The target was a phage tail tube protein from Bacillota, or possibly one domain of it. Its binding site lay mainly on β-strands, where hydrophobic side chains sat among charged ones, with small contributions from loops.

Target sequence: MSKGIPTSDDIYFRIIHNGVSKKVAIVESYKVSRRKETKTQDAFGEKESVATYSSKTSYELEITRAYATDEAISDGIFLDELEDFEFVIEKPDRTEIYSMCNWNEVSEDGKLKDKVTENMRFTAAKFKRVKK

Starting binder, a helical miniprotein of 93 residues: SEEEEEAERDEEYKEFFRRMWRRWRRIFLRTDDDDDEKVQQMLMQAFNLLMQFNDARKLPPSKARDRKLERLRRKIDRFFEELEREMEREREQ

Predicted structure:
């Protein structure tokens, strides 16, 4: 039993598209960026800003998975056919849900005598974290 | 036949998930972080029940699986009724 420090083996991913939920097979890496632009408000007669305000948060994600043709390990997800989907990251202590996702780029990387991987970069309009 | 009956039940489970997921998603997309904390908690609990249902649906067919799915279906239905009542109460305030 681990001493409470999660490893990648404790995290898994789902894609929900057109009412069908599937676990994403063999995710090798992922990256999430949650970005908010914060601006300041100035006023006449003040030497310092009087307030801050921010734009809407943007959510950019990237996943890399191994290409699988074996039906026992294939997840049946064609990345470049996804639109308007939910992406779910299940962690030991929380669930993270990204909604209204659309892909920006889907690519494939193959090396001689090595596995083939697929990469998808996508954007989500909404995010919610739920502590377990 | 038994195969035909199993296929029909499996399709019913798939359609139940699809229908309830659309319902969940409609609520989720209209709910902001500024909304009532109770509604948000209930929405996420409904999400967890839906994922449990979907995971159980993918198990090999068995009477135990079917009993679990029926239990989850009833729990999900009841929970959405409570969720929608709570949402209605908030709008009236």
């Amino acid at each position: 039993m681990s001493k409470g420090i999660p490893t990648s083996d404790d995290i898994y991913f789902r894609i929900i598209h057109n009412g069908v939920s599937k676990k994403v097979a063999i995710v090798e890496s992922y990256k999430v960026s949650r970005r908010k632009e914060t601006k300041t408000q100035d006023a006449f007669g003040e030497k310092e800003s009087v307030a801050t305000y921010s734009s809407k948060t943007s959510y950019e994600l990237e996943i890399t998975r191994a290409y699988a043709t074996d039906e026992a390990i294939s997840d049946g997800i064609f990345l470049d056919e996804l639109e308007d989907f939910e992406f779910v990251i299940e962690k030991p202590d929380r669930t993270e849900i990204y909604s209204m996702c659309n892909w920006n780029e889907v690519s494939e990387d193959g090396k001689l005598k090595d596995k083939v991987t697929e990469n998808m970069r996508f954007t989500a309009a909404k995010f919610k974290r739920v502590k377990k | 036949s038994e195969e035909e009956e199993e296929a029909e039940r499996d399709e019913e489970y798939k359609e139940f998930f699809r229908r309830m997921w659309r319902r969940w998603r409609r609520i989720f997309l209209r709910t902001d972080d500024d909304d009532d904390e109770k509604v948000q908690q209930m929405l996420m609990q409904a999400f967890n029940l839906l994922m449990q249902f979907n995971d159980a649906r993918k198990l090999p067919p068995s009477k135990a699986r079917d009993r679990k799915l029926e239990r989850l279906r009833r729990k999900i239905d009841r929970f959405f009724e409570e969720l929608e009542r709570e949402m209605e109460r908030e709008r009236e305030q």

None of the binders was made or assayed, so all structures and binding effects are computational predictions. The starting binder met the target through its first two helices and the loop between them. Each mutant was built from, and compared with, the best design up to that point, called the template. All mutations were in the binder, and residues belong to the binder unless assigned to the target.

## Mutant 1

When p.Arg25Lys + p.Leu29Arg + p.Met44Gly was put into the binder, predicted affinity fell. In helix 1, Arg25 had formed salt bridges with target Asp84 and Glu86, whereas lysine kept only the latter, although the new Arg29 reached both. In helix 2, Gly44 gave up most of methionine's contact with target Lys128 and Val130. Either loss could have contributed.

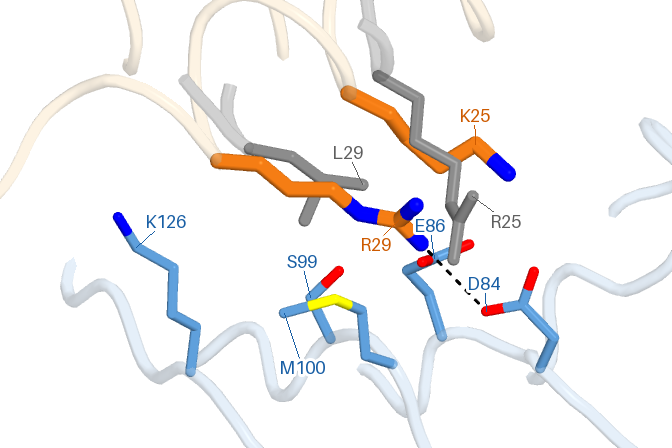
Close-up of p.Leu29Arg and p.Arg25Lys near target Asp84, Glu86 and Met100, with old side chains gray, new ones orange and target residues blue. In every panel, a dashed line is a polar contact in that particular model; some don't hold up in repeat predictions, and the text doesn't count them.

## Mutant 2

With p.Arg18Lys + p.Leu29Arg + p.Thr31Leu introduced, the predicted verdict was essentially no change. Lys18 rested against target Gly19 as arginine had. In the loop, Leu31 preserved the hydrogen bond to target Lys126, which used the backbone and so did not need threonine. Arg29 added a salt bridge to target Asp84 without evident net benefit.

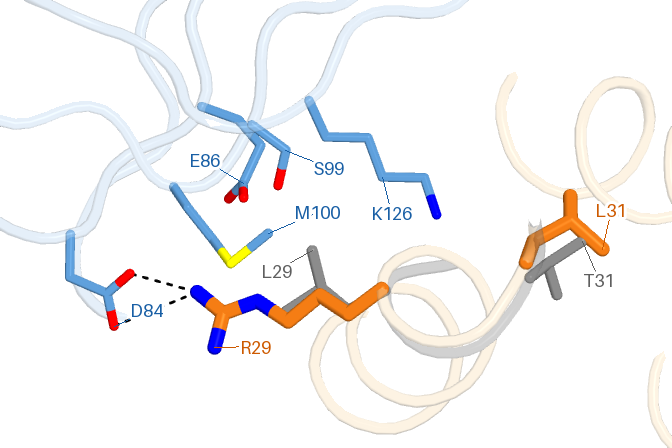
Positions of p.Leu29Arg and p.Thr31Leu beside target Asp84, Met100 and Lys126.

## Mutant 3

Under p.Met44Pro + p.Phe47Val + p.Asp55Tyr, the modelled interaction was largely undisturbed. Pro44 retained methionine's partners. Phe47 had covered target Val88, Thr95 and Ile97, while the smaller valine met Ile97 and Val130. Tyr55 exchanged a salt bridge with target Arg14 for a hydrogen bond to target Glu90. This face of helix 2 appeared adaptable, though gains may have offset losses.

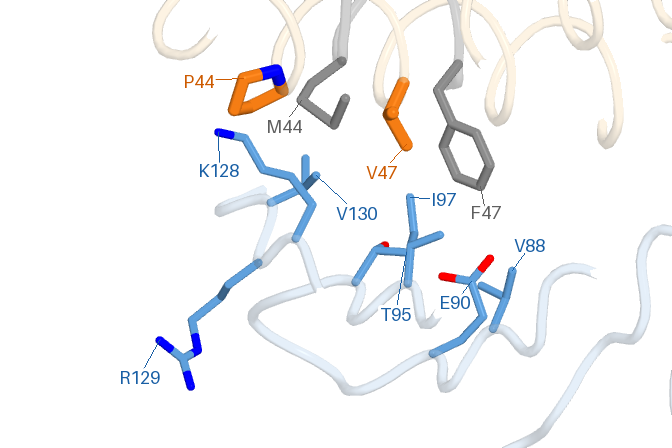
The p.Phe47Val and p.Met44Pro mutations with target Val88, Ile97, Lys128 and Val130.

## Mutant 4

The combination p.Arg18Leu + p.Thr31Val + p.Lys58Val was predicted to disfavor complex formation. Leu18 still lay against target Gly19, but Val31 only grazed target Lys126, and Phe28 lost its packing there. Valine could not reproduce the hydrogen bond from Lys58 to the backbone of target Ser21. Weaker anchoring at both edges of the site was a plausible cause.

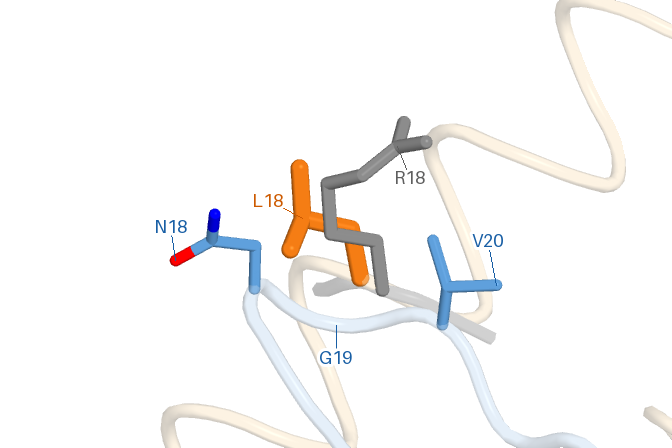
View of p.Arg18Leu next to target Asn18, Gly19 and Val20.

## Mutant 5

What p.Arg18Gln + p.Trp24Gln + p.Lys58Leu did to predicted binding was reduce it. Gln18 maintained contact with target Gly19, but the smaller, polar Gln24 abandoned target Ile97, which tryptophan had covered. Leu58 lost the bond to target Ser21, and Phe28 again ceased to pack against target Lys126. These recurring losses suggested a role for Lys58 without isolating it.

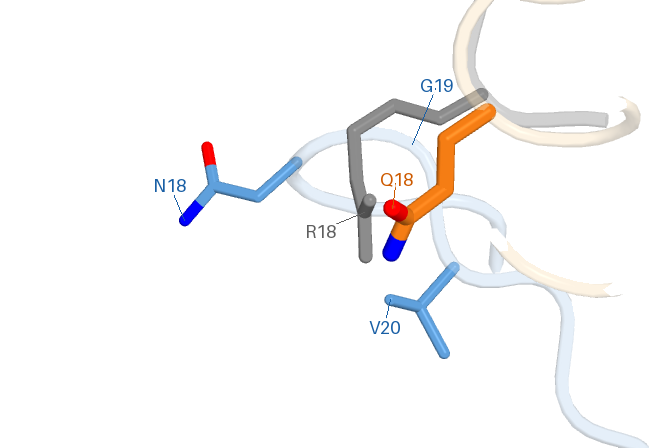
View of p.Arg18Gln at the target's Asn18, Gly19 and Val20.

## Mutant 6

Once p.Phe28His + p.Leu29Met + p.Asp55Trp was put in, predicted affinity fell sharply, and the binder could not be placed reliably. In the template, Phe28 lay among target Ile97, Ser99, Lys126 and Lys128, and Leu29 against target Met100. A phenyl ring suits isoleucine and the hydrocarbon stems of lysines, so the more polar histidine was a suspect, as was the bulk of Trp55.

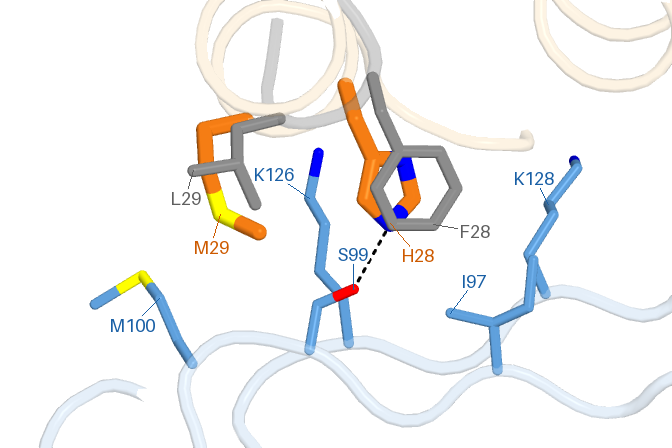
Close-up of p.Phe28His and p.Leu29Met with target Ile97, Met100, Lys126 and Lys128.

## Mutant 7

On introducing p.Phe17Leu + p.Phe47Glu + p.Asp55Phe, the computed verdict was severe impairment, with no dependable binding geometry. The mutations removed the ring lying on target Gly19 and Ser21 and the charge paired with target Arg14. Glu47 would also have placed a carboxylate on a largely hydrophobic patch near target Glu90, probably a costly setting for negative charge.

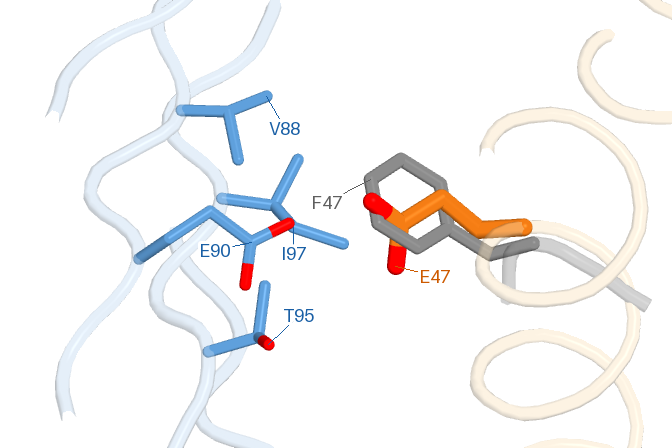
The p.Phe47Glu variant laid onto the template's pose, near target Val88, Glu90, Thr95 and Ile97.

## Mutant 8

Due to p.Leu29Arg + p.Met42Leu + p.Met44Gly, the predicted interaction was reinforced, and this mutant became the template. Arg29 still lay against target Met100 and paired with target Asp84, although its backbone bond to target Lys126 disappeared. Position 42 had no lasting target contact before or after. With Gly44 in place, Leu43 and the Gln40 backbone engaged target Lys128, while Asp33 released it. Mutant 1 had shared Arg29 and Gly44, so the difference lay in keeping Arg25, adding Leu42, or both.

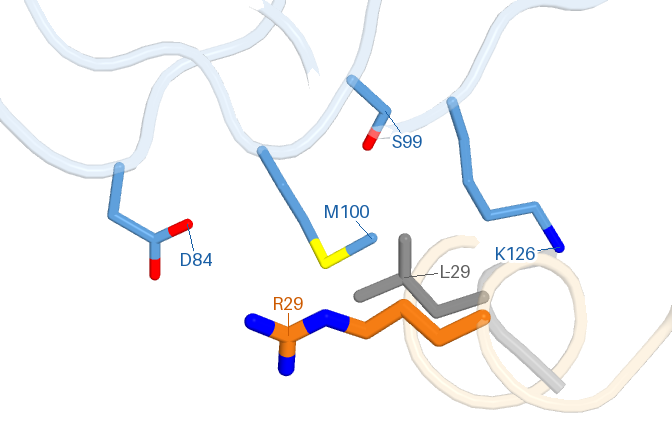
The p.Leu29Arg mutation beside target Asp84, Met100 and Lys126.

## Mutant 9

The set p.Arg18Lys + p.Arg25Lys + p.Thr31Leu was predicted to strongly disfavor complex formation. Lys18 and Leu31 kept their contacts, as in mutant 2. Lys25 still touched target Glu86 but formed no salt bridge with it or with target Asp84, and Leu43 lost target Lys128. Arginine's longer reach and broad guanidinium group probably spanned the acidic pair better than lysine's single amino group.

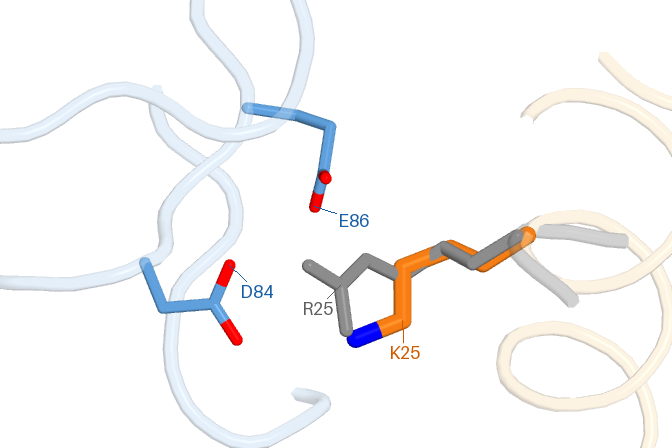
Close-up of p.Arg25Lys facing target Asp84 and Glu86.

## Mutant 10

What p.Trp21Tyr + p.Phe47His + p.Asn54Ser did to predicted binding was improve it, and all three mutations passed into the new template. Tyr21 preserved aromatic contact with target Ile16 and Glu86. His47 kept target Ile97 but relinquished Val88 and Thr95, and Ser54 only brushed target Ser21, as asparagine had in the previous template. These contacts did not explain the gain.

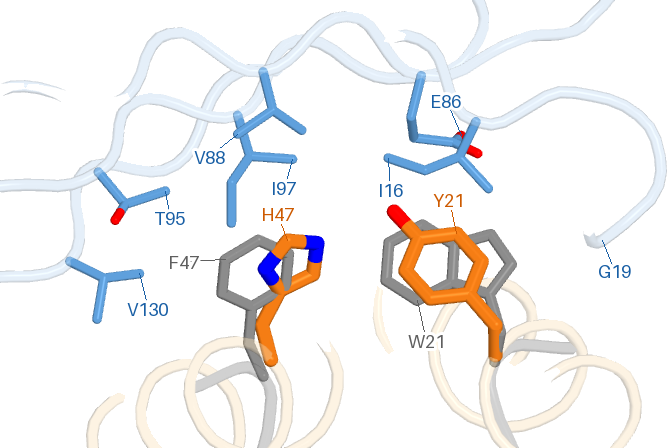
Positions of p.Phe47His and p.Trp21Tyr over target Ile16, Glu86, Val88 and Ile97.

## Mutant 11

When p.Arg18Lys + p.Gln41Glu + p.Glu70Asp was put into the binder, predicted affinity held. Lys18 again reproduced arginine's contact with target Gly19. Neither position 41 in helix 2 nor position 70 in helix 3 engaged the target persistently, so the interface was effectively conserved.

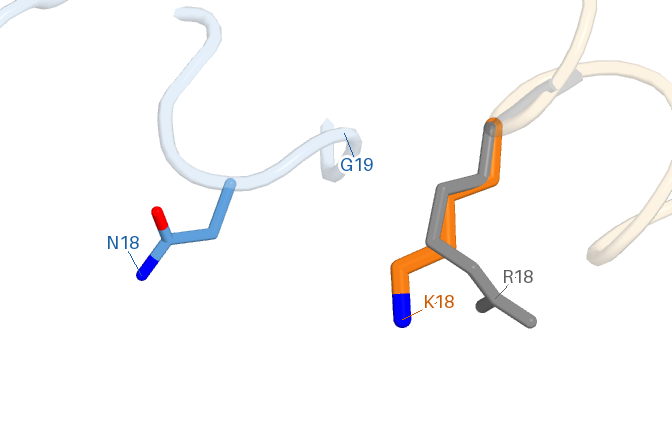
View of p.Arg18Lys beside target Asn18 and Gly19.

## Mutant 12

With p.Arg18Lys + p.Arg25Lys + p.Thr31Leu introduced into the newer template, the predicted verdict was impairment. Here Arg25 had supplemented its salt bridges with a hydrogen bond to the backbone of target Asp84. Lysine lost these polar links and merely rested on target Glu86. Since Lys18 and Leu31 retained their contacts, position 25 was again the likeliest cause.

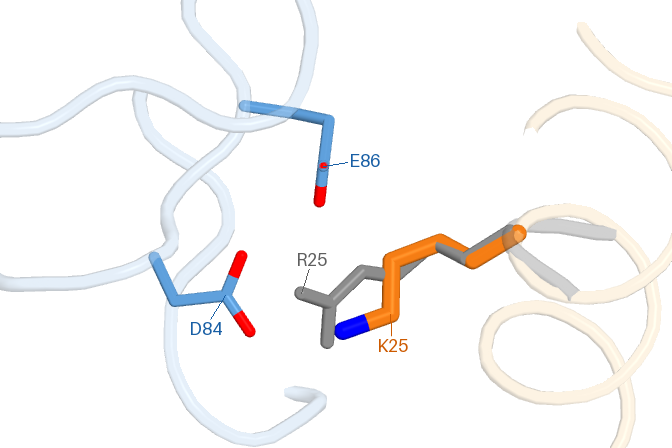
The p.Arg25Lys mutation with the target's Asp84 and Glu86.

## Mutant 13

Due to p.Arg25Ser + p.Asn48Leu + p.Met51Phe, the modelled interaction was badly undermined. The short, neutral Ser25 offered only a hydrogen bond to target Glu86. Leu48 firmed up a marginal contact with target Val130, and Phe51 added target Val88 to methionine's partners, Arg14 and Ile16, while Lys58 lost target Ser21. The extra hydrophobic contact apparently could not replace the lost polar interactions.

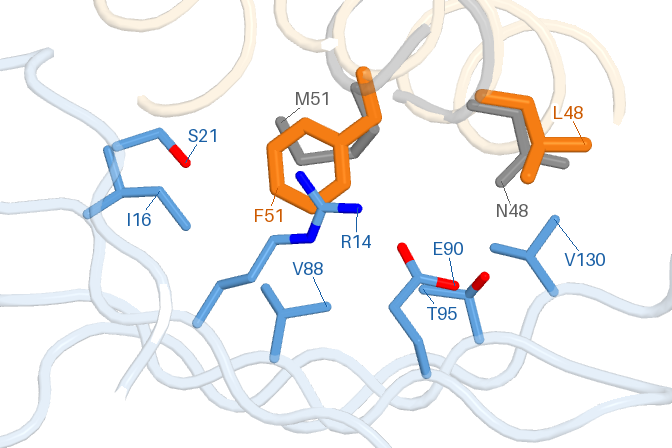
Close-up of p.Met51Phe and p.Asn48Leu among target Arg14, Ile16, Val88 and Val130.

## Mutant 14

The combination p.Glu12Pro + p.Arg25Lys + p.Phe79Arg likely disfavored complex formation, according to the prediction. Lys25 once more lost the polar links to target Asp84 and Glu86, although Ser54 gained a hydrogen bond to target Ser21. Positions 12 and 79 lay outside the interface, but proline in helix 1 and a new charge in helix 3 might also have disturbed the fold.

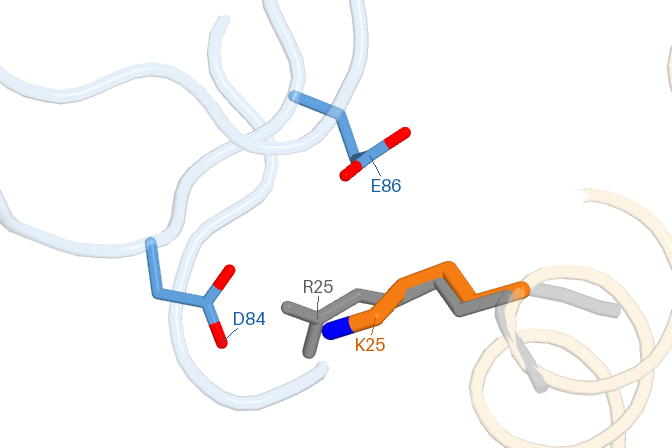
Position of p.Arg25Lys relative to target Asp84 and Glu86.

## Mutant 15

What p.Arg18Glu + p.Phe28Ala + p.Ser54Thr did to predicted binding was reduce it greatly. Ala28 kept the backbone bond to target Lys126 but lost the ring's packing against target Ser99, Lys126 and Lys128. Glu18 largely withdrew from target Gly19, and Thr54 remained peripheral. New polar contacts from Tyr21, Asp32 and Asn48 did not compensate, suggesting that the lost packing mattered more.

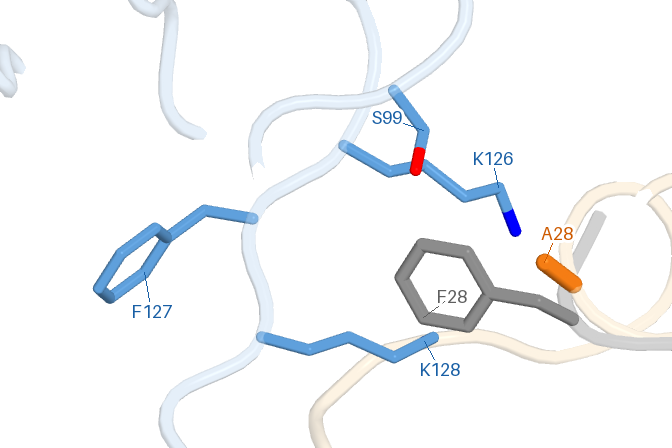
The p.Phe28Ala mutation beside target Ser99, Lys126 and Lys128.

## Mutant 16

When p.Phe28Lys + p.Leu43Met + p.Asp55Glu was put in, predicted affinity dropped steeply and the binder's placement became uncertain. The mutations at Leu43 and Asp55, partners of target Lys128 and Arg14 respectively, were conservative. Lys28, however, replaced the ring with a positive charge near target Lys126 and Lys128, making lost packing and repulsion the most plausible explanation.

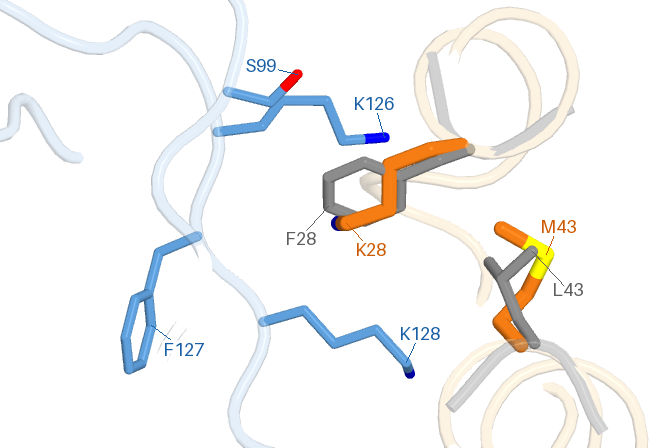
The p.Phe28Lys and p.Leu43Met variant laid onto the template's pose, with target Ser99, Lys126 and Lys128.

## Mutant 17

After p.Arg18Glu + p.Arg25His + p.Asp55Tyr was introduced, the computed verdict was severe impairment, and no trustworthy complex emerged. Histidine, shorter and mostly neutral, was poorly suited to replace Arg25 at target Asp84 and Glu86. Tyr55 had been tolerated in mutant 3, albeit in another background, so suspicion fell mainly on His25 and the charge reversal beside target Gly19.

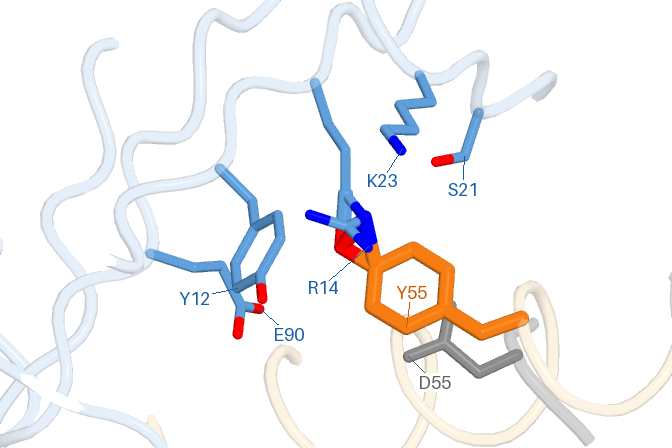
Close-up of p.Asp55Tyr near target Tyr12, Arg14, Lys23 and Glu90.

## Mutant 18

Due to p.Phe17Gln + p.Arg25Gln + p.Arg29Ala, the predicted interaction was heavily undermined, leaving the binding mode unresolved. Both arginines facing the target's acidic patch were gone, as were the side chain reaching target Met100 and the ring over target Gly19 and Ser21. Helix 1 had probably lost too much of its hold.

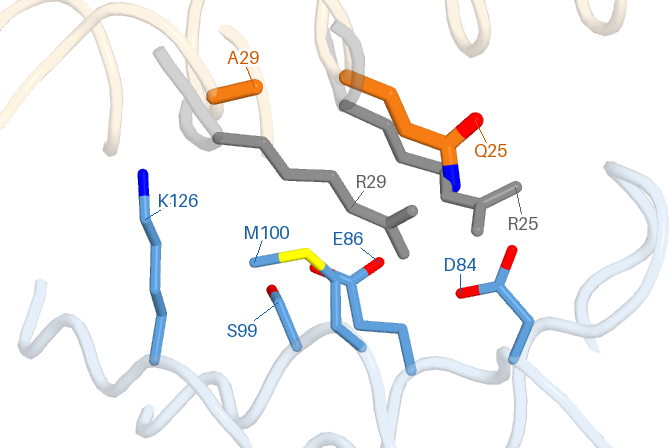
View of p.Arg25Gln and p.Arg29Ala with target Asp84, Glu86 and Met100.

## Final design and requirements of the target

The best design was mutant 10, carrying p.Trp21Tyr + p.Leu29Arg + p.Met42Leu + p.Met44Gly + p.Phe47His + p.Asn54Ser. It was predicted to bind far better than the starting binder, and its interface was modelled with confidence.

Final sequence: SEEEEEAERDEEYKEFFRRMYRRWRRIFRRTDDDDDEKVQQLLGQAHNLLMQFSDARKLPPSKARDRKLERLRRKIDRFFEELEREMEREREQ

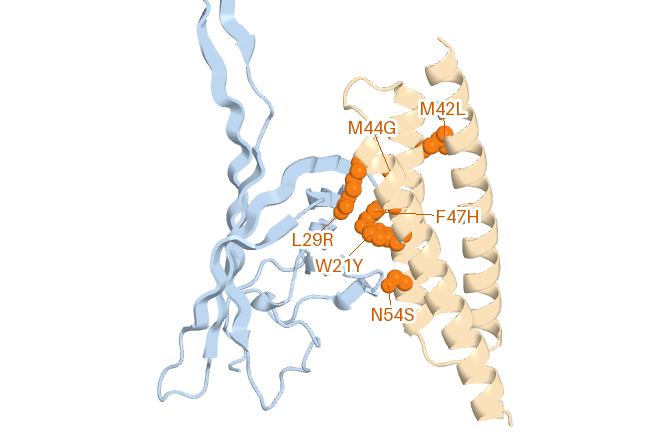
The whole final complex, with the target pale blue, the binder pale orange and side chains differing from the start as orange spheres.

Although mutations were never tested singly, the predictions most consistently favored Arg25 against target Asp84 and Glu86, and Phe28 against target Ser99, Lys126 and Lys128. Every mutant lacking either fared worse, even with lysine at position 25. Arg29 suited the neighboring target Asp84 and Met100, but did not ensure a gain.

Around this core, the predictions favored aromatic side chains at positions 17, 21 and 24, covering target Gly19, Ile16 and Ile97 respectively, and Lys58 reaching the backbone of target Ser21. Gln40 and Leu43 held target Lys128, while Met51 and Asp55 met target Arg14. Position 18 accepted lysine, position 44 needed no large side chain, and position 47 accommodated valine or histidine. The changes to avoid were replacement of Arg25 or Phe28 and, on weaker evidence, glutamate at position 18 or 47 and loss of Phe17, Trp24 or Lys58.